# Swapping residues in a minibinder for a pentapeptide repeat protein

The target is a pentapeptide repeat-containing protein from Nostoc sp.

Target sequence: MGWEMTAEELVIRYDYGQRNFAGVEVIPAHGFIDLQGFNLQGINLRGSNLKSARLTGADLTDADLTGAILTSADLERAIIINASLHSANLRWANVSKANLTRTCLHHINAADASFCEARVSYLERAILANANFRGAAIDNSGLCRFGNLIWNTTMSDGTIVIGPQYGDGEGR

Starting binder sequence: NKKNQEKINAVLTDFMKLMRKKAEESKKISEEEIKAEVVKLVKKHGAKMSEEEIDDLAEDLYEFHGILYEDVQEELKKKQ

Computed backbone of the complex, before any changes:
């Protein structure tokens, strides 16, 4: 558990070729964790703590964010293609308009998160309590199947499924 | 099928009530206790679930239990 750095230090190390930041705690500088707009392709942030990080418009293509803490993070319009968010904690995160094509979202905690207008391919066994998928590019079967826990969840068409509901993997 | 899905949702409804009651008593529920209760409720409602499906549901409910517990503790603080 034992390493921390600011967003500026992380970016400097990434620019010098470092890709493994597993388990890092990114700490504020001047009150913020500012990773907005940076190229972070292929970064390994497995199990990292990115709570409240500003990742707006960041390029996380091919990133490994498995088990990362992204509570209250701002990922609006982030490019998160072909990445892993498996088991990540996205509670209260803003994932609106993000491109999550081919990204693993299995087992995420998405309670109270916004995926408005996001491009989402597929998620399984996610906690979707109070999550908002209005306008998201995911079909209704992708939210209501595959063991996702639905409770007061806003679907892509704007309807709210009160729940509780647990989607099975097949036989809809 | 739709009929079995309704039974599974009834299991969830009953379990969510239990989970909230425990959280209001400031009591957490272990994963093993959750699985035992899920098995009991599946039998009560006649839902058809494989052992693997029950294990998966119990695991997911355990994670959600932590979320609900925190929410209820915040609610209790506001009443004080």
């Amino acid at each position: 558990m034992g390493w921390e750095m600011t967003a500026e230090e992380l970016v400097i190390r990434y620019d010098y070729g470092q890709r493994n930041f597993a388990g890092v705690e990114v700490i504020p500088a001047h009150g913020f964790i500012d990773l907005q707009g940076f190229n972070l392709q292929g970064i390994n942030l497995r199990g990292s703590n990115l709570k409240s990080a500003r990742l707006t418009g960041a390029d996380l293509t091919d990133a490994d964010l498995t088990g990362a803490i992204l509570t209250s993070a701002d990922l609006e319009r982030a490019i998160i293609i072909n990445a892993s968010l498996h088991s990540a904690n996205l509670r209260w995160a803003n994932v609106s308009k993000a491109n999550l094509t081919r990204t693993c979202l299995h087992h995420i905690n998405a309670a109270d998160a916004s995926f408005c207008e996001a491009r989402v391919s597929y998620l399984e066994r996610a906690i979707l309590a109070n999550a908002n998928f209005r306008g998201a590019a995911i079909d209704n079967s992708g939210l209501c199947r595959f063991g996702n826990l639905i409770w007061n969840t806003t679907m892509s068409d704007g309807t709210i499924v009160i729940g509780p509901q647990y989607g099975d993997g097949e036989g809809r | 099928n739709k009929k079995n899905q309704e039974k599974i949702n009834a299991v969830l409804t009953d379990f969510m009530k239990l989970m909230r009651k425990k959280a209001e008593e400031s009591k957490k529920i272990s994963e093993e206790e959750i699985k035992a209760e899920v098995v009991k409720l599946v039998k009560k409602h006649g839902a058809k679930m494989s052992e693997e499906e029950i294990d998966d549901l119990a695991e997911d409910l355990y994670e959600f239990h932590g979320i609900l517990y925190e929410d209820v503790q915040e609610e209790l603080k506001k009443k004080q």

All structures and effects on binding described here are computed predictions, not measurements.

## Binder helices 1 and 3

Design 1 takes the starting binder as its parent and swaps Q to Y at position 5 in helix 1, plus D to W at 60, E to V at 63 and I to D at 67 in helix 3. Binder Q5 hydrogen-bonds to target Y166's backbone, while binder D60 bonds to target R125 and Y166. Binder E63 touches target I127, and binder I67 meets target R91 and A111. Is this variant a stronger predicted binder?

Prediction: No, far weaker. It has no reliable modelled pose. Losing D60's polar bonds may contribute, but no swap is isolated.

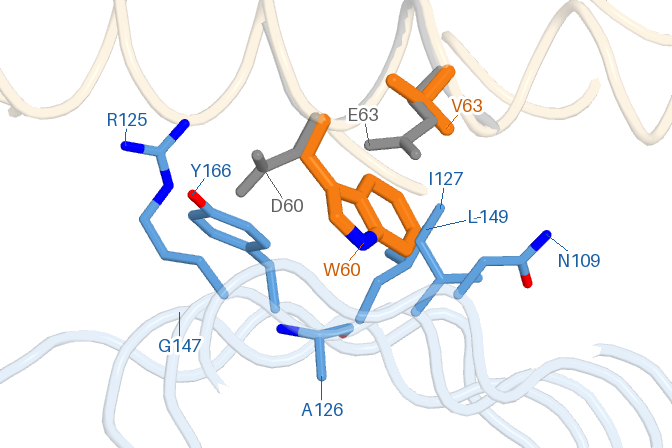
D to W at 60 and E to V at 63, overlaid on the parent's pose, with old side chains gray, new ones orange and target residues, including R125, I127 and Y166, blue. These views use one predicted model apiece and draw its polar contacts as dashes; the text follows the consensus of the predictions, so the two can differ.

Design 2 swaps L to M at position 12, D to N at 56, I to Y at 67 and E to N at 70. Binder L12 lies against target P164, Q165 and Y166, and binder D56 forms a salt bridge with target R125. Binder I67 contacts target R91, which binder E70 only grazes. Is binding expected to improve?

Prediction: No, it is neither better nor worse, and the parent stays. Binder M12 adds target L149, binder N56 hydrogen-bonds to target R125, and binder Y67 shifts to target N109 and I127, while N70 makes no lasting contact. These gains may offset the lost salt bridge.

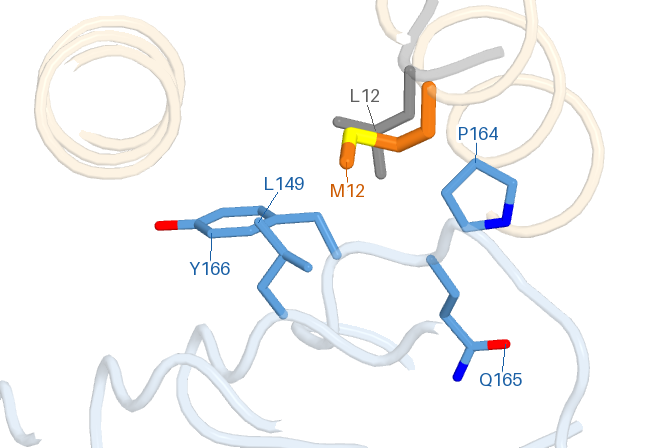
L to M at 12, beside target L149, P164, Q165 and Y166.

Design 3 swaps L to A at position 12, D to F at 56, L to I at 57 and I to P at 67. Binder L12 and L57 both touch target Y166, while binder D56 and I67 meet target R125 and R91, respectively. Is the modelled effect on affinity positive, negative or null?

Prediction: Strongly negative, most likely. The binder cannot be placed with confidence. Alanine offers less packing surface, phenylalanine cannot form a salt bridge and proline disrupts helices, so several causes are plausible.

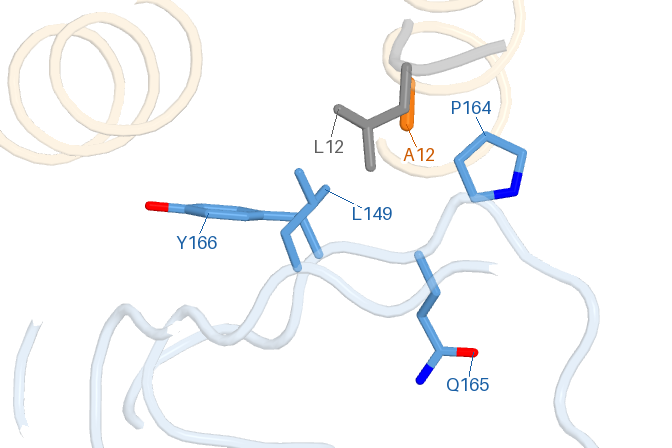
L to A at 12, overlaid on the parent's pose near target L149, P164, Q165 and Y166.

## Around target Q165 and R125

Design 4 swaps N to Y at position 9 and D to Q at 56. Binder N9 rests against target Q165, and binder D56 pairs with target R125. Is this variant predicted to bind more strongly?

Prediction: No, more weakly. Its pose is uncertain. Tyrosine may be too bulky here, or the longer, neutral glutamine may suit the target's arginine poorly.

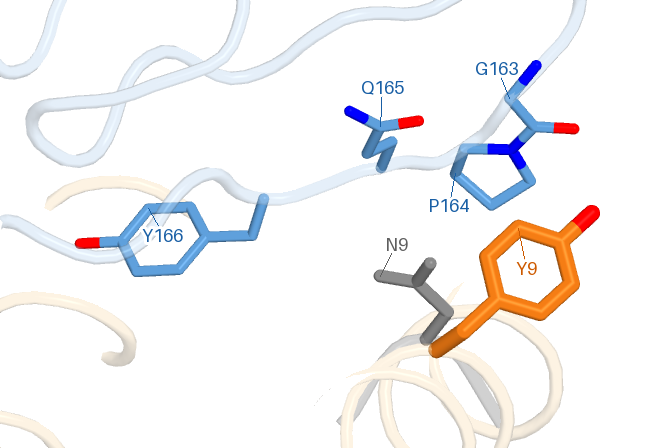
N to Y at 9, overlaid on the parent's pose near target P164, Q165 and Y166.

Design 5 swaps N to A at position 9 and D to S at 56, shortening those same partners of target Q165 and R125. Does this improve computed binding?

Prediction: No, it is a large regression. No dependable pose emerges, but the small side chains may fall short of their partners. Design 2 tolerates a neutral N56, so lost charge alone is an incomplete explanation.

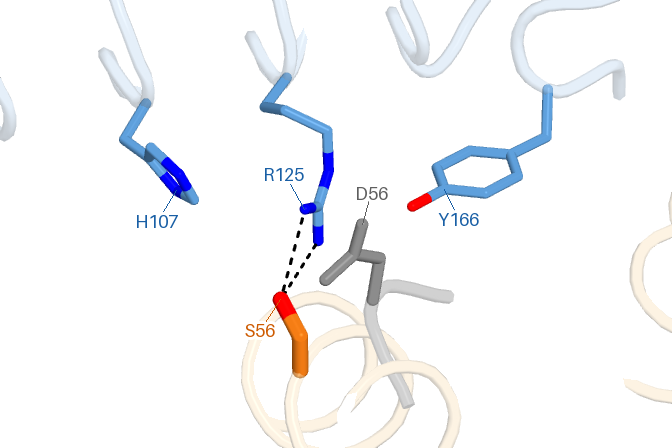
D to S at 56, with target H107, R125 and Y166.

## Around target Y166 and R91

Design 6 swaps L to F at position 57 and I to V at 67. Binder L57 touches target Y166, and binder I67 sits against target R91 and A111. Is the expected effect on affinity positive, negative or null?

Prediction: Strongly positive, most likely, and this design becomes the parent. Binder F57 still meets target Y166, where an aromatic ring may fit better than leucine. Binder V67 keeps the old packing and gains a backbone hydrogen bond with target R91. Either swap, or both, could be responsible.

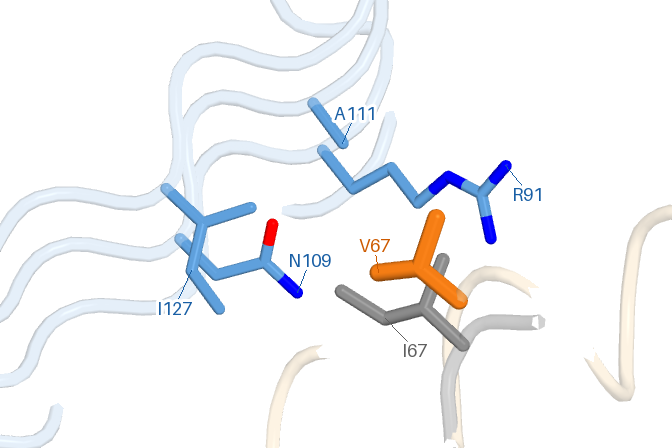
I to V at 67, among target R91, N109, A111 and I127.

Design 7 swaps Q to E at position 5 and D to N at 60. In the new parent, Q5 hydrogen-bonds to the backbone of target Y166 and D168, and binder D60 still links target R125 and Y166. Is this a stronger modelled binder?

Prediction: No, a much weaker one. There is no trustworthy pose to inspect. Both swaps preserve shape but alter charge, suggesting repulsion from target D168, a lost salt bridge to target R125, or both.

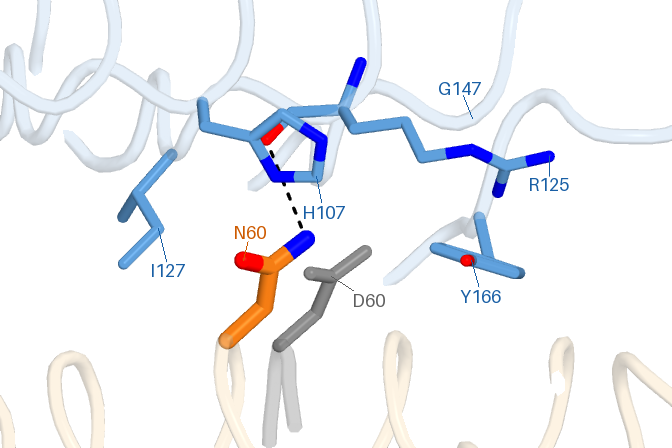
D to N at 60, near target R125, I127 and Y166.

## Along binder helix 3 and its neighbouring helix

Design 8 swaps E to K at position 52 and E to D at 53, both in helix 3. Neither glutamate contacts the target consistently. Does predicted binding improve?

Prediction: No, it is about the same, and the parent is kept. Binder K52 stays out of contact and D53 only brushes target R172, so these positions probably contribute little.

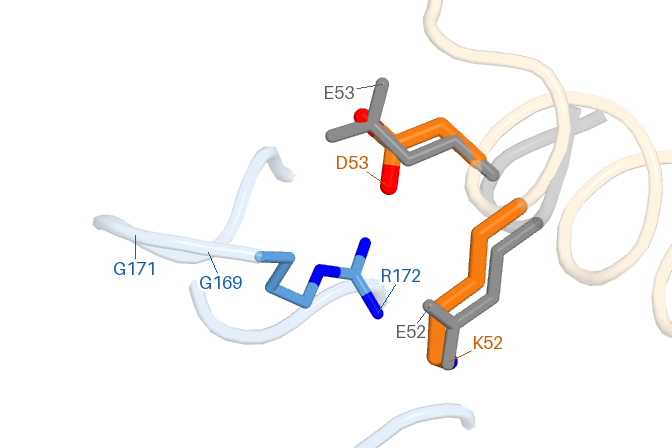
E to K at 52 and E to D at 53, with target G169, G171 and R172.

Design 9 swaps T to A at position 13, E to D at 59, L to I at 68 and E to M at 74. Binder T13 grazes target P164, binder E59 forms a salt bridge with target R125, and binder L68 touches target W151. Binder E74 has no regular partner. Is the computed effect on affinity positive, negative or null?

Prediction: Positive, most likely, and all four swaps pass into the new parent. Binder M74 now lies against target W92, while binder A13 still skims target P164. The salt bridge at 59 disappears, as does the packing of binder positions 64 and 68 against target W151. Methionine's hydrophobic contact with the tryptophan ring may outweigh the losses, though this design cannot separate the swaps.

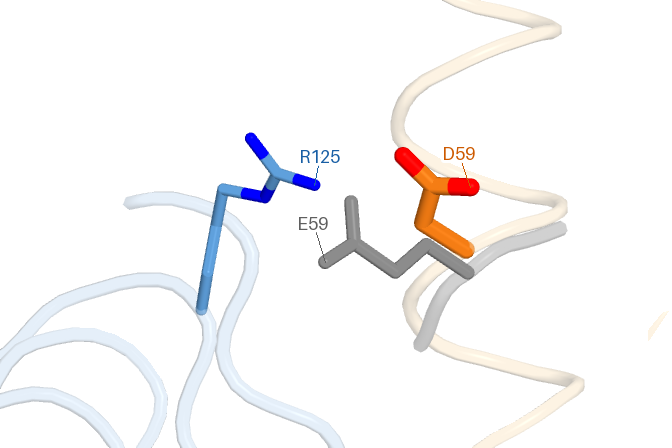
E to D at 59, beside target R125.

Design 10 swaps Q to A at position 5, L to M at 12, M to W at 16 and V to L at 67. Binder Q5 bonds to the target backbone, and binder L12 covers target L149 and P164 through Y166. Binder M16 touches target W151 and P164, and binder V67 meets target R91 and A111. Is this variant expected to be a stronger binder?

Prediction: No, far weaker. Binder M12 and W16 keep the same partners, but A5 and L67 lack their predecessors' hydrogen bonds. Binder F64 also trades target I127 and A129 for W151. The lost bonds and altered packing could both matter.

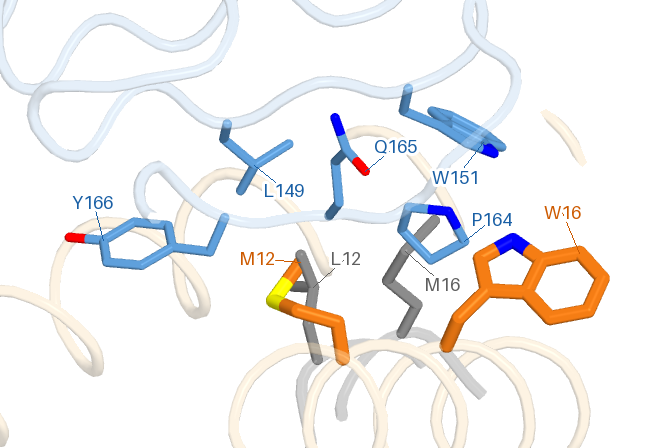
L to M at 12 and M to W at 16, with target L149, W151, P164 and Y166.

## Around target I127, R91 and W92

Design 11 swaps N to S at position 1 and E to I at 63. Binder N1, in the terminal loop, has no stable target contact, and binder E63 now just skims target I127. Is modelled binding improved?

Prediction: No, it is essentially unchanged, so neither swap is kept. Binder S1 remains free, while I63 settles against target H107, N109 and I127. The contacts do not explain why this added packing brings no gain.

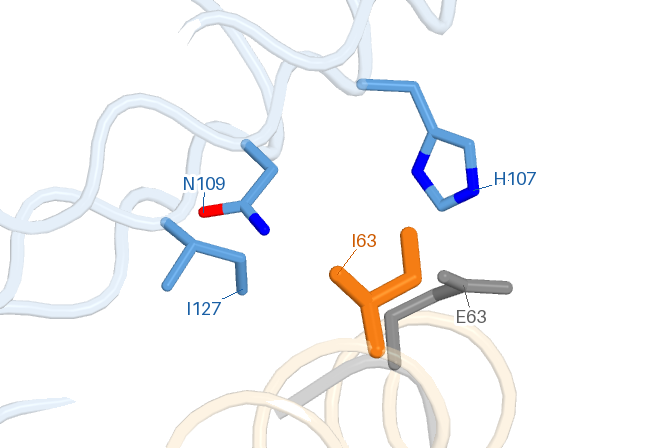
E to I at 63, next to target H107, N109 and I127.

Design 12 swaps E to D at position 70 and M to A at 74. In this parent, E70 forms a salt bridge with target R91, and binder M74 rests on target W92. Is the predicted effect on affinity positive, negative or null?

Prediction: Negative, most likely. Binder D70 keeps the salt bridge, but A74 no longer reaches target W92. This supports a role for the methionine, although binder V67 also loses its backbone hydrogen bond with target R91.

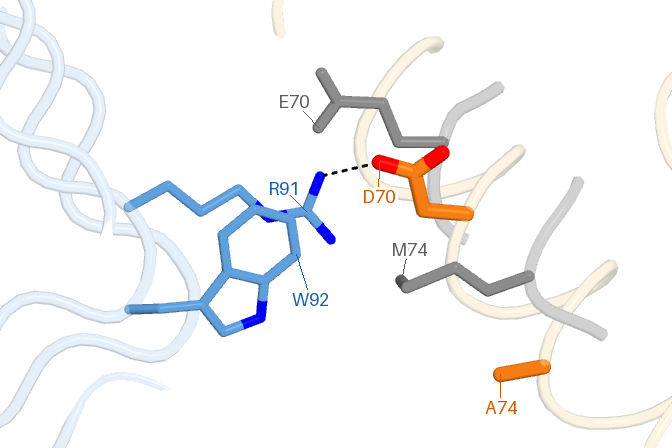
E to D at 70 and M to A at 74, with target R91 and W92.

## Around target L149 and the P164 to D168 loop

Design 13 swaps L to K at position 12 and F to H at 64. Binder L12 contacts target L149 and P164 through Y166, and binder F64 covers target I127, A129 and L149. Is this a stronger predicted binder?

Prediction: No, much weaker. Its placement is unresolved, but a charged lysine and a polar histidine probably suit this largely hydrophobic surface poorly.

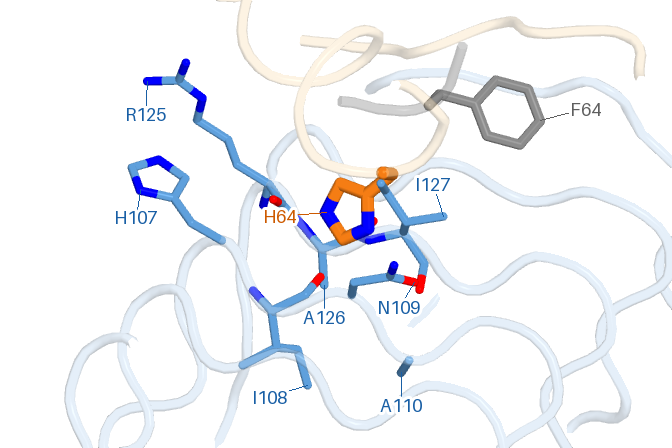
F to H at 64, overlaid on the parent's pose near target H107, N109, R125 and I127.

Design 14 swaps Q to E at position 5 and N to H at 9. Both old residues hydrogen-bond to target Y166's backbone, and they touch target D168 and Q165, respectively. Is an improvement in binding expected?

Prediction: No, a large regression. Binder H9 preserves the old contacts, whereas E5 loses the backbone bonds and puts a negative charge near target D168. Glutamate cannot donate hydrogen bonds as glutamine does, making it the likelier cause, consistent with design 7. Binder M74 also loses target W92.

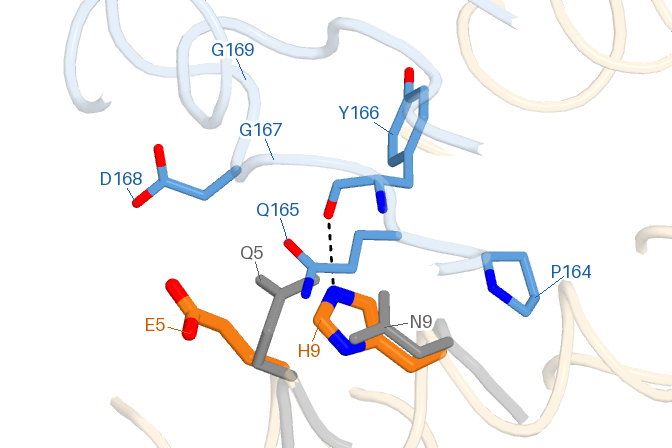
Q to E at 5 and N to H at 9, along target Q165, Y166 and D168.

Design 15 swaps M to F at position 16 and D to M at 60. Binder M16 lies against target W151 and P164, while binder D60 makes a salt bridge with target R125 and a hydrogen bond with target Y166. Is the modelled effect on affinity positive, negative or null?

Prediction: Negative, most likely. Binder F16 keeps target W151 but loses P164. Binder M60 touches target R125, I127, L149 and Y166, yet this packing may not make up for aspartate's polar bonds.

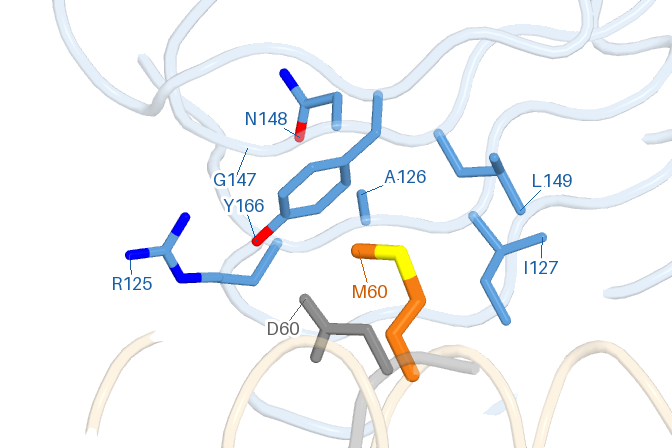
D to M at 60, among target R125, I127, L149 and Y166.

## The whole interface

The best overall is design 9, predicted to bind far better than the start. It carries L to F at 57 and I to V at 67 from design 6, plus T to A at 13, E to D at 59, L to I at 68 and E to M at 74.

Final binder sequence: NKKNQEKINAVLADFMKLMRKKAEESKKISEEEIKAEVVKLVKKHGAKMSEEEIDDFADDLYEFHGVIYEDVQMELKKKQ

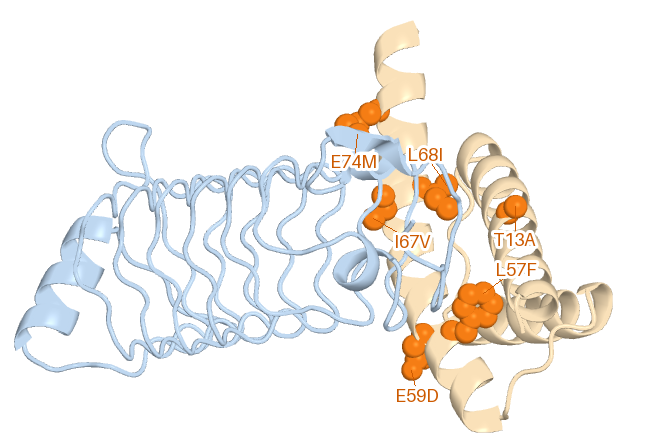
The final complex, with the target pale blue, the binder pale orange and side chains that differ from the start as orange spheres.

On binder helix 1, the predictions favor hydrogen-bond donors, Q5 and N9, facing the backbone of the target's Y166 loop. They also favor hydrophobic L12 and M16 over target L149, W151 and P164.

On binder helix 3, they favor acidic D56 and D60 beside target R125, an aromatic ring at 57 against target Y166, and another at 64 over target I127, A129 and L149. Further along, the favored binder surrounds target R91 with a compact valine at 67 and acids at 70 and 71, and reaches target W92 with methionine at 74.

Because the swaps come in groups, these preferences are inferences. The predictions argue against an acid at binder position 5, polar residues at 12 and 64, replacing D60, shortening M74 or putting proline in helix 3. Extra packing alone does not reliably improve predicted binding, particularly when it costs an existing polar bond.